A tryptophan near the end of the target chain offers the largest side chain in this binding site, which otherwise spreads over strands, loops and a helix. The target is a Wzt C-terminal domain-containing protein from Bacillales, possibly just one domain of it, and the binder is an 80-residue minibinder.

Target sequence: MINSITICENITKEFKSINEKKIFTPKDAHVCALIELSKIEEDTYINIEWTIDDSKQEIIGIYQLPLIGKEDNSRFAVAGLDIQLLLSENIIYKTSQIKVTVYLDSNIEYKISNDFIVKPYIAYKGNKIKSINLHTSSKEWEI

Starting binder: MEVKPLKVNEEKVKKILENMLKNGAVELFEFNGKLAIVPVPKEIIEKYGPEKAFRLGFASEADDEETEKLFKKVFKKLKS

In silico complex, binder last:
Amino acid sequence: MINSITICENITKEFKSINEKKIFTPKDAHVCALIELSKIEEDTYINIEWTIDDSKQEIIGIYQLPLIGKEDNSRFAVAGLDIQLLLSENIIYKTSQIKVTVYLDSNIEYKISNDFIVKPYIAYKGNKIKSINLHTSSKEWEI
Amino acid sequence: MEVKPLKVNEEKVKKILENMLKNGAVELFEFNGKLAIVPVPKEIIEKYGPEKAFRLGFASEADDEETEKLFKKVFKKLKS
């Protein structure tokens, strides 16, 4: 069962939220959804769906994570979305509400959601940020 | 305290990764010291290209160290 979704800037390695907030801007590297799960004894998949919450309900992406069955009474998952890439690729070009929806393959009828706002601008002064530095390497994985 | 049998083995992890690969692509990377899985649907790869698709989003679980090692081991075999 999915207990909650917390929207934050980052998480600790112990899966605790850092800087819970509802508004993200070009100063943010990413957004995290910290997902609290109850006991899941059988193998399943958790689905994490990111949507622009407007009349079109355009899907940004759907991410499926395997969950190995365990006896633990509670578990955590995290999903992240690269704010810099959303802005630089013009996926988000105006103030938008983004919805994250989470559900398990073992119980597809039970879905929970949370939302946040992305603003594509940093300041109201005359100096608009026209470029966003993306220094995070998606290939930093080590074996 | 009882000795618990290994619940996860290489064959189970292989089936999981192969199933994910049927629906798209998978990369593994590290996020805050934990294994992060980037399961990217084929449609997202086609829309943005592989480099950007793998950067756009990720998912991870607070899994035990032994399970993470199995995922890394099997994934390396599948990619070679």

Every structure and change in binding here is computed, with nothing measured. Swaps are always in the binder, and each trial is made on and compared with the current lead, initially the starting design.

Is Tyr48 to Leu an upgrade over the current lead?

Result: No, it is predicted to be a sideways move, and the lead stays. In helix 2, tyrosine rests against target Ile91, while leucine meets target Glu89 instead, perhaps an even trade.

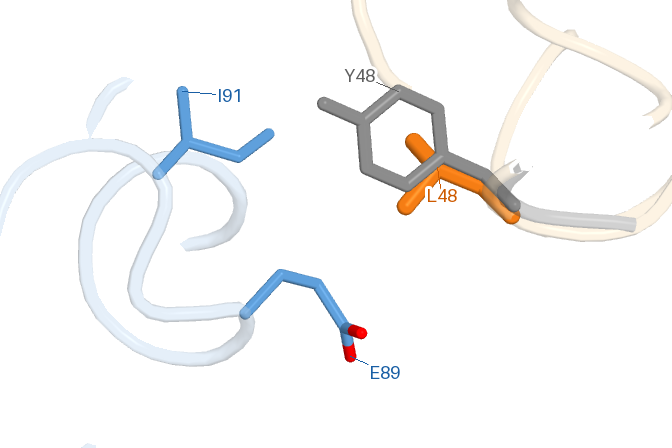
Tyr48 to Leu near target Glu89 and Ile91, with the old side chain gray, the new one orange and target residues blue. The close-ups each come from a single predicted structure, whose polar contacts are dashed; the text counts only contacts that most of the models share.

How does Glu61 to Tyr affect the bound state?

Result: Its modelled stability is about the same, so glutamate stays. This loop residue gives up a salt bridge to target Arg75, keeps target Leu67 and adds target Leu65 and Ala77. Extra hydrophobic contact may offset the lost charge pair.

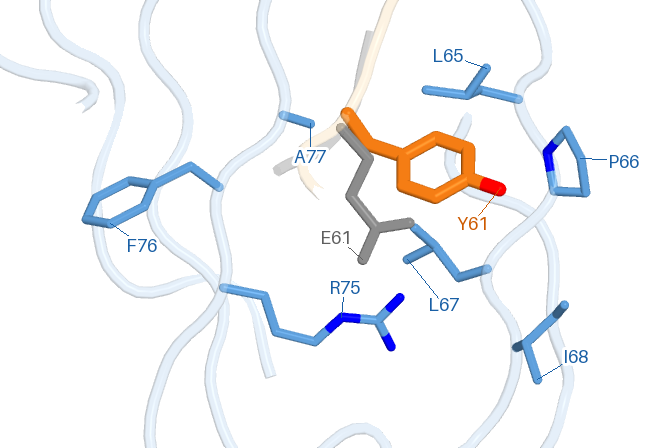
Glu61 to Tyr among target Leu65, Leu67, Arg75 and Ala77.

If a budget covers only improved binders, does Asp64 to Tyr qualify?

Result: It doesn't; predicted binding falls sharply. The loop aspartate forms a salt bridge with target Lys70, which neutral tyrosine cannot replace. That is a plausible cause, though the variant cannot be placed reliably.

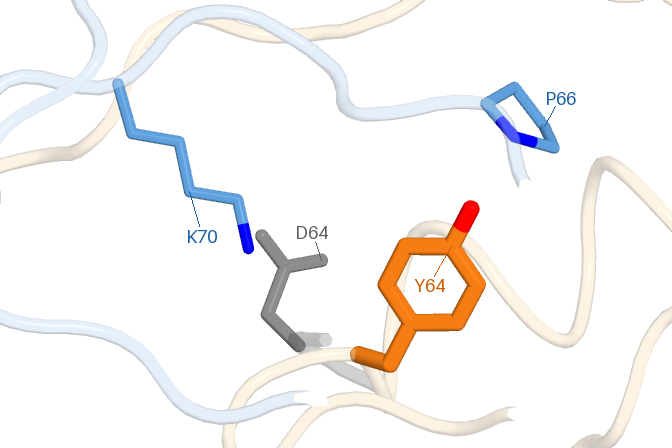
Asp64 to Tyr, overlaid on the earlier pose, near target Pro66 and Lys70.

Do Lys47 to Tyr, Lys52 to Leu and Leu56 to Phe make a stronger or weaker binder?

Result: Weaker, by prediction. Lys47 in helix 2 and Lys52 in helix 3 pair with target Glu58 and Glu89 respectively, while Leu56 nestles against target Leu81, Leu85 and Leu86. The new arrangement is uncertain, and either lost charge or added bulk could be responsible.

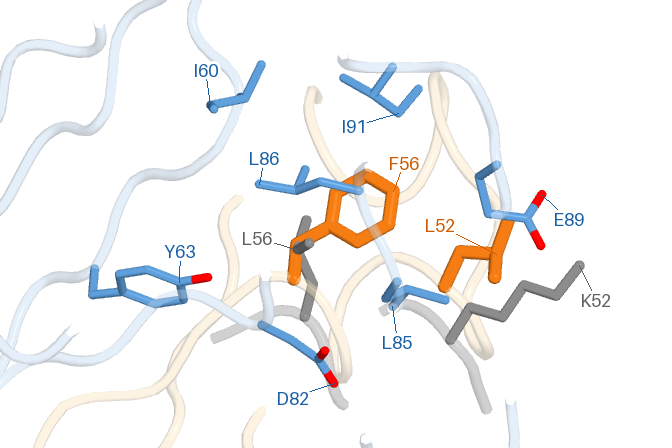
Leu56 to Phe and Lys52 to Leu beside target Leu85, Leu86 and Glu89.

Is Phe75 to Ile bad news for binding?

Result: Yes, computed binding declines. Phe75, in helix 4, has no lasting contact with the target, and the variant's placement is unclear, so contacts do not explain the loss. The ring may support the binder's own fold.

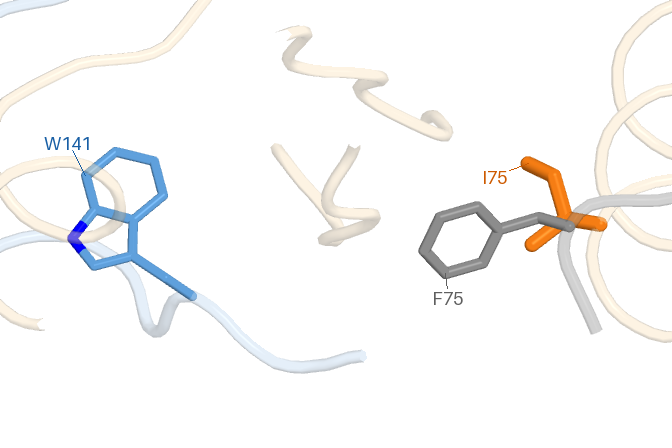
Phe75 to Ile, shown with target Trp141.

Would dropping a variant with Phe31 to Ser, Pro41 to Glu and Leu56 to Met mean missing a better binder?

Result: No, drop it; expected binding is far worse. In the lead, Phe31 on strand 1 touches target Ile11, Pro41 on strand 2 grazes target Ile62, and Leu56 meets the target's leucine cluster. Polar replacements may suit these greasy neighbours poorly, but no dependable complex emerges and no swap is isolated.

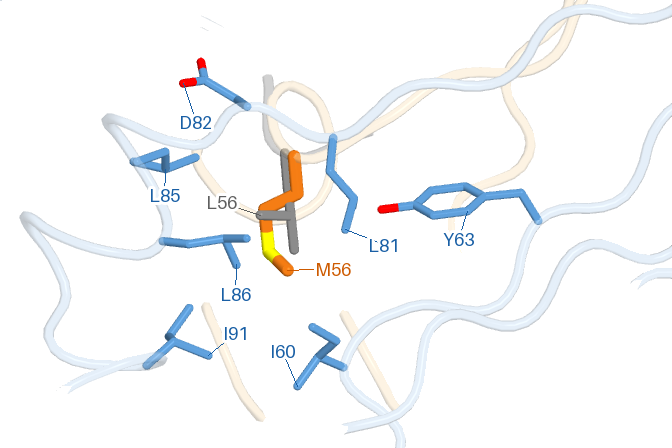
Leu56 to Met near target Leu81, Leu85 and Leu86.

Are Lys7 to Phe, Glu51 to Arg and Leu56 to Val together an upgrade?

Result: No, they are a predicted downgrade. Loop residue Lys7 only brushes target Gly69 and Glu71, and Glu51 in helix 3 has no consistent target partner. Valine may be too short for the leucine cluster, although the geometry is unresolved and any of the swaps could matter.

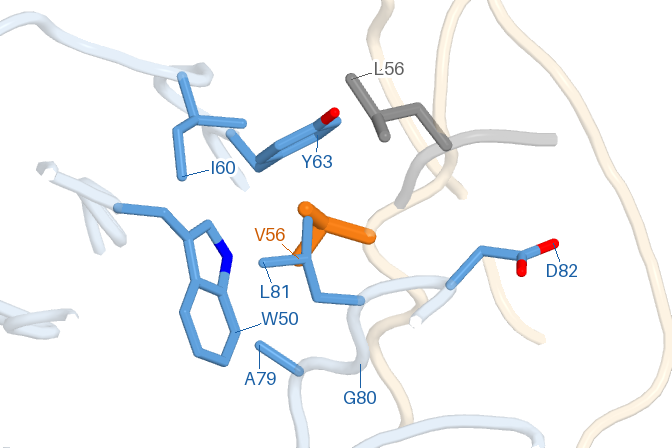
Leu56 to Val, overlaid on the earlier pose, near target Tyr63, Leu81 and Asp82.

What do Met20 to Phe, Glu30 to Met and Ala62 to His do to the bound state?

Result: It is destabilised in the model. Met20 in helix 1 lies against target Pro66, and Glu30 on strand 1 skims target Trp141. Loop residue Ala62 touches target Phe15 and shares a backbone hydrogen bond with target Phe76. The new rings might crowd these spots, but their positions are uncertain.

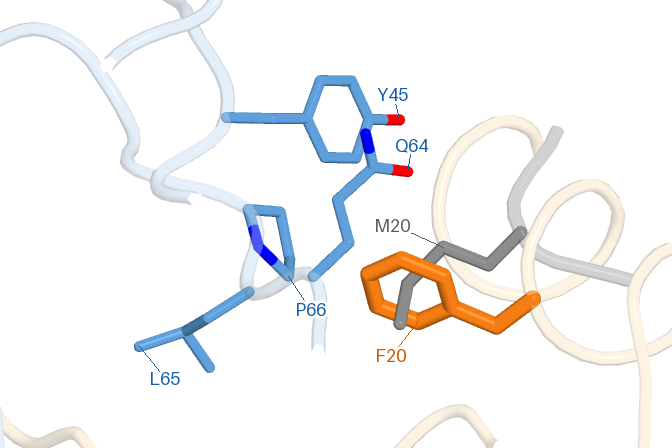
Met20 to Phe, overlaid on the earlier pose, near target Tyr45 and Pro66.

Does Lys12 to Ser earn a place on a shortlist of improved binders?

Result: It doesn't; computed binding drops steeply. Lys12 reaches from helix 1 to form a salt bridge with target Asp43. Short, neutral serine cannot do so, which may explain why the variant has no well-defined placement.

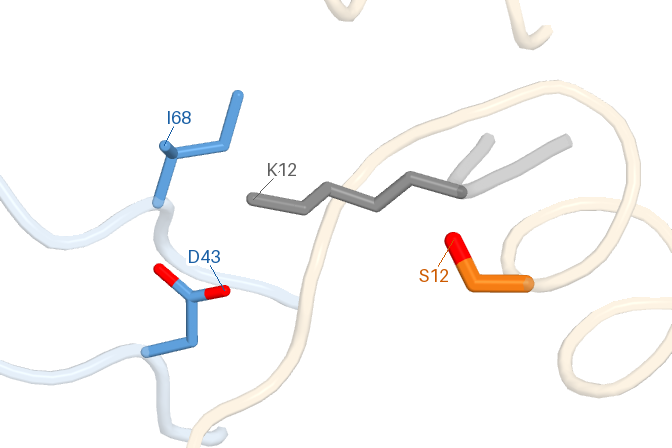
Lys12 to Ser beside target Asp43 and Ile68.

Would Arg55 to Gly give a stronger or weaker binder?

Result: Much weaker, as modelled. Arg55 in helix 3 leans on target Leu85. Glycine removes that side chain and may loosen the helix, though the resulting complex is uncertain.

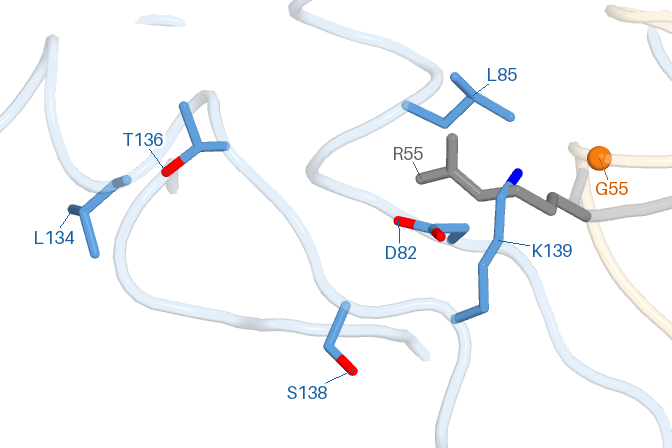
Arg55 to Gly near target Asp82 and Leu85.

Is Arg55 to Val bad news for binding?

Result: Yes, the predicted loss is large. Whether valine still reaches target Leu85 is unresolved. Like glycine, it is short, uncharged and less suited to helices than arginine, so reach, charge or helix stability could explain both results.

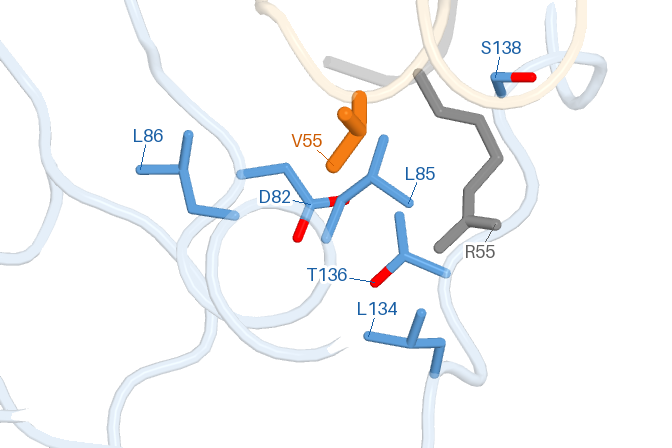
Arg55 to Val, overlaid on the earlier pose, near target Asp82, Leu85 and Leu86.

Would skipping the combination of Leu6 to Tyr, Pro39 to Met and Ala62 to Pro mean missing a better binder?

Result: Yes, keep it; it is predicted to bind far better and becomes the current lead. Loop residue Tyr6 meets target Lys70, where leucine had no regular contact. On strand 2, Pro39 touches target Tyr63 and Gln64; methionine keeps the Gln64 contact and adds a backbone hydrogen bond to it, plausibly because it has the amide hydrogen proline lacks. Conversely, Pro62 retains target Phe15 but loses the backbone bond to target Phe76. No swap can be credited alone, and all three carry forward.

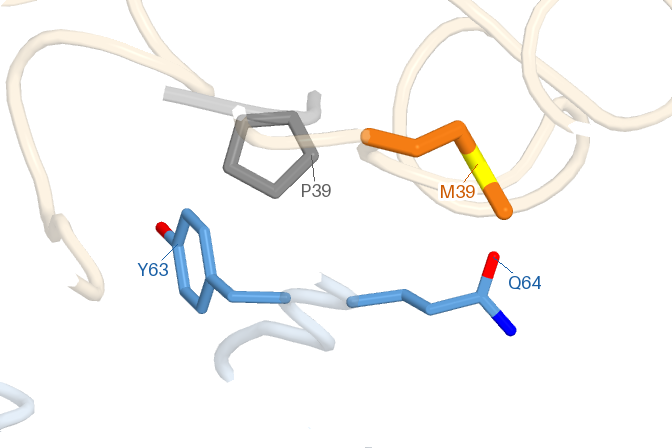
Pro39 to Met beside target Tyr63 and Gln64.

Are Ala53 to Ile, Glu61 to Val and Asp63 to Tyr an upgrade over the current lead?

Result: No, they are a steep predicted downgrade. Position 53 in helix 3 loses its backbone hydrogen bond to target Tyr63, and the loop swaps remove salt bridges to target Arg75 and Lys70. Val61 still touches target Ala77 and Tyr63 bonds to the backbone of target Pro66, apparently too little compensation.

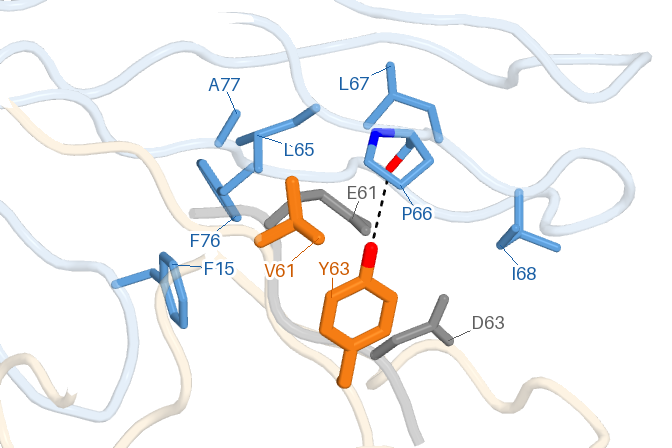
Glu61 to Val and Asp63 to Tyr near target Pro66, Leu67 and Ala77.

How would you describe the effect of Glu68 to Val on the bound state?

Result: The modelled complex is destabilised. Neither residue holds a target contact from this helix 4 position, though binder Glu61 loses touch with target Ala77. The cause may be indirect, such as valine's poorer fit in helices.

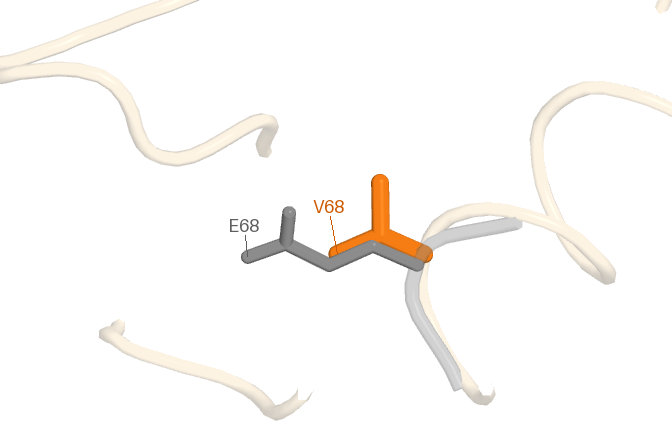
Glu68 to Val, with no target residue near enough to draw.

With funds only for better binders, does Ser60 to Ala qualify?

Result: It doesn't; predicted binding is flat, and serine stays. Both residues make the same backbone hydrogen bond from strand 3 to target Val78, suggesting that the hydroxyl matters little.

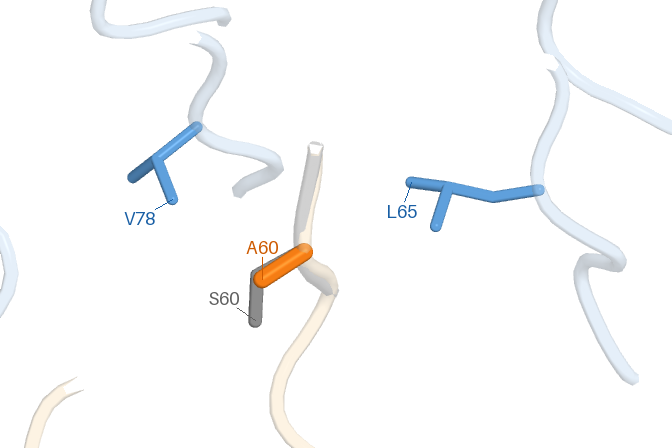
Ser60 to Ala beside target Leu65 and Val78.

Does Asn19 to Gln make the binder stronger or weaker?

Result: Neither; computed binding is comparable, and asparagine stays. In helix 1, the longer amide still rests on target Tyr45 but loses the hydrogen bond to it, so that bond seems dispensable.

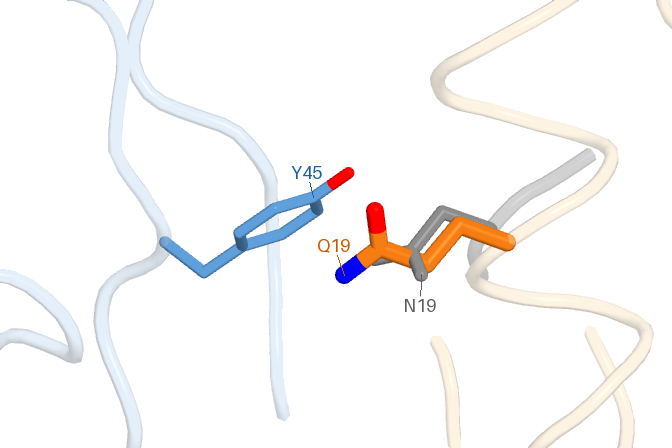
Asn19 to Gln beside target Tyr45.

Are Ile44 to Leu, Lys52 to Arg and Leu56 to Phe bad news for binding?

Result: Yes, expected binding is far worse. Leu44 in helix 2 keeps target Gly61 and Ile62, and Arg52 keeps the salt bridge to target Glu89. Phe56 loses target Ile91, however, while binder Lys47 and Tyr48 lose hydrogen bonds to the target backbone at Ile59 and Ile60. Together, the altered shapes may nudge helix 2 aside.

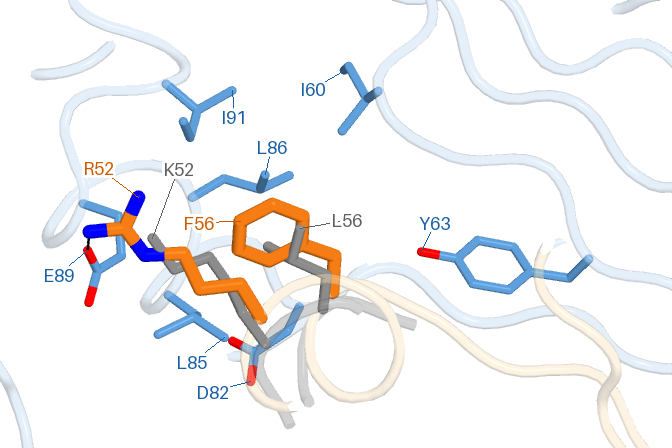
Leu56 to Phe and Lys52 to Arg near target Leu85, Glu89 and Ile91.

Would leaving out Phe29 to Met mean missing a better binder?

Result: Yes, keep it; predicted binding improves, making this the current lead. Phe29 on strand 1 has no persistent target contact in the preceding lead, whereas methionine settles against target Trp141. Binder Glu27 now touches target Ile143, and binder Glu30 forms a backbone hydrogen bond with target Glu142 despite their like charges. The flexible side chain may let the target's tail lie alongside the strand.

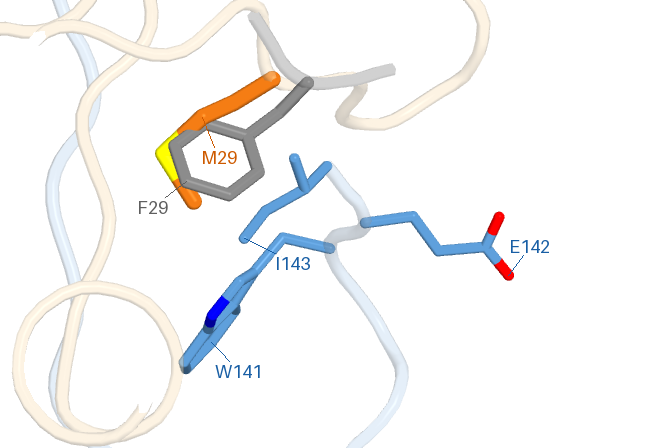
Phe29 to Met beside target Trp141, Glu142 and Ile143.

The best design overall carries Leu6 to Tyr, Phe29 to Met, Pro39 to Met and Ala62 to Pro. It is predicted to bind far better than the start, with a confidently modelled interface.

Final binder: MEVKPYKVNEEKVKKILENMLKNGAVELMEFNGKLAIVMVPKEIIEKYGPEKAFRLGFASEPDDEETEKLFKKVFKKLKS

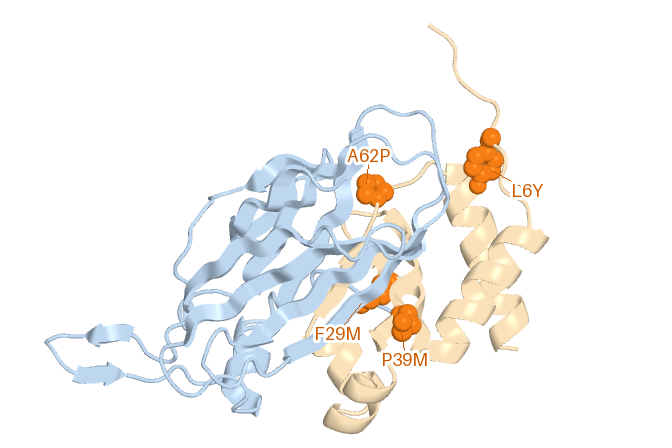
The final complex, with the target pale blue, the binder pale orange and side chains changed from the start as orange spheres.

For this target, the predictions favor backbone pairing: binder positions 30, 39, 56, 58 and 60 bond to target Glu142, Gln64, Asp82, Gly80 and Val78 respectively. They favor methionine at 29 against target Trp141, and Tyr6, Met39 and Pro62 as a set, although the Tyr6 contact does not persist in the final model. Around these, they favor a positive residue at 12 for target Asp43, a negative one at 64 for target Lys70, and arginine at 55 against target Leu85. Leucine looks safest at 56, though it is only ever replaced alongside other swaps.

Binder positions 19, 48, 60 and 61 tolerate the single swaps tried. The predictions argue against neutralising Lys12 or Asp64, shortening Arg55, or putting beta-branched residues at 68 and 75 in helix 4, even though those two positions make no steady contact with the target.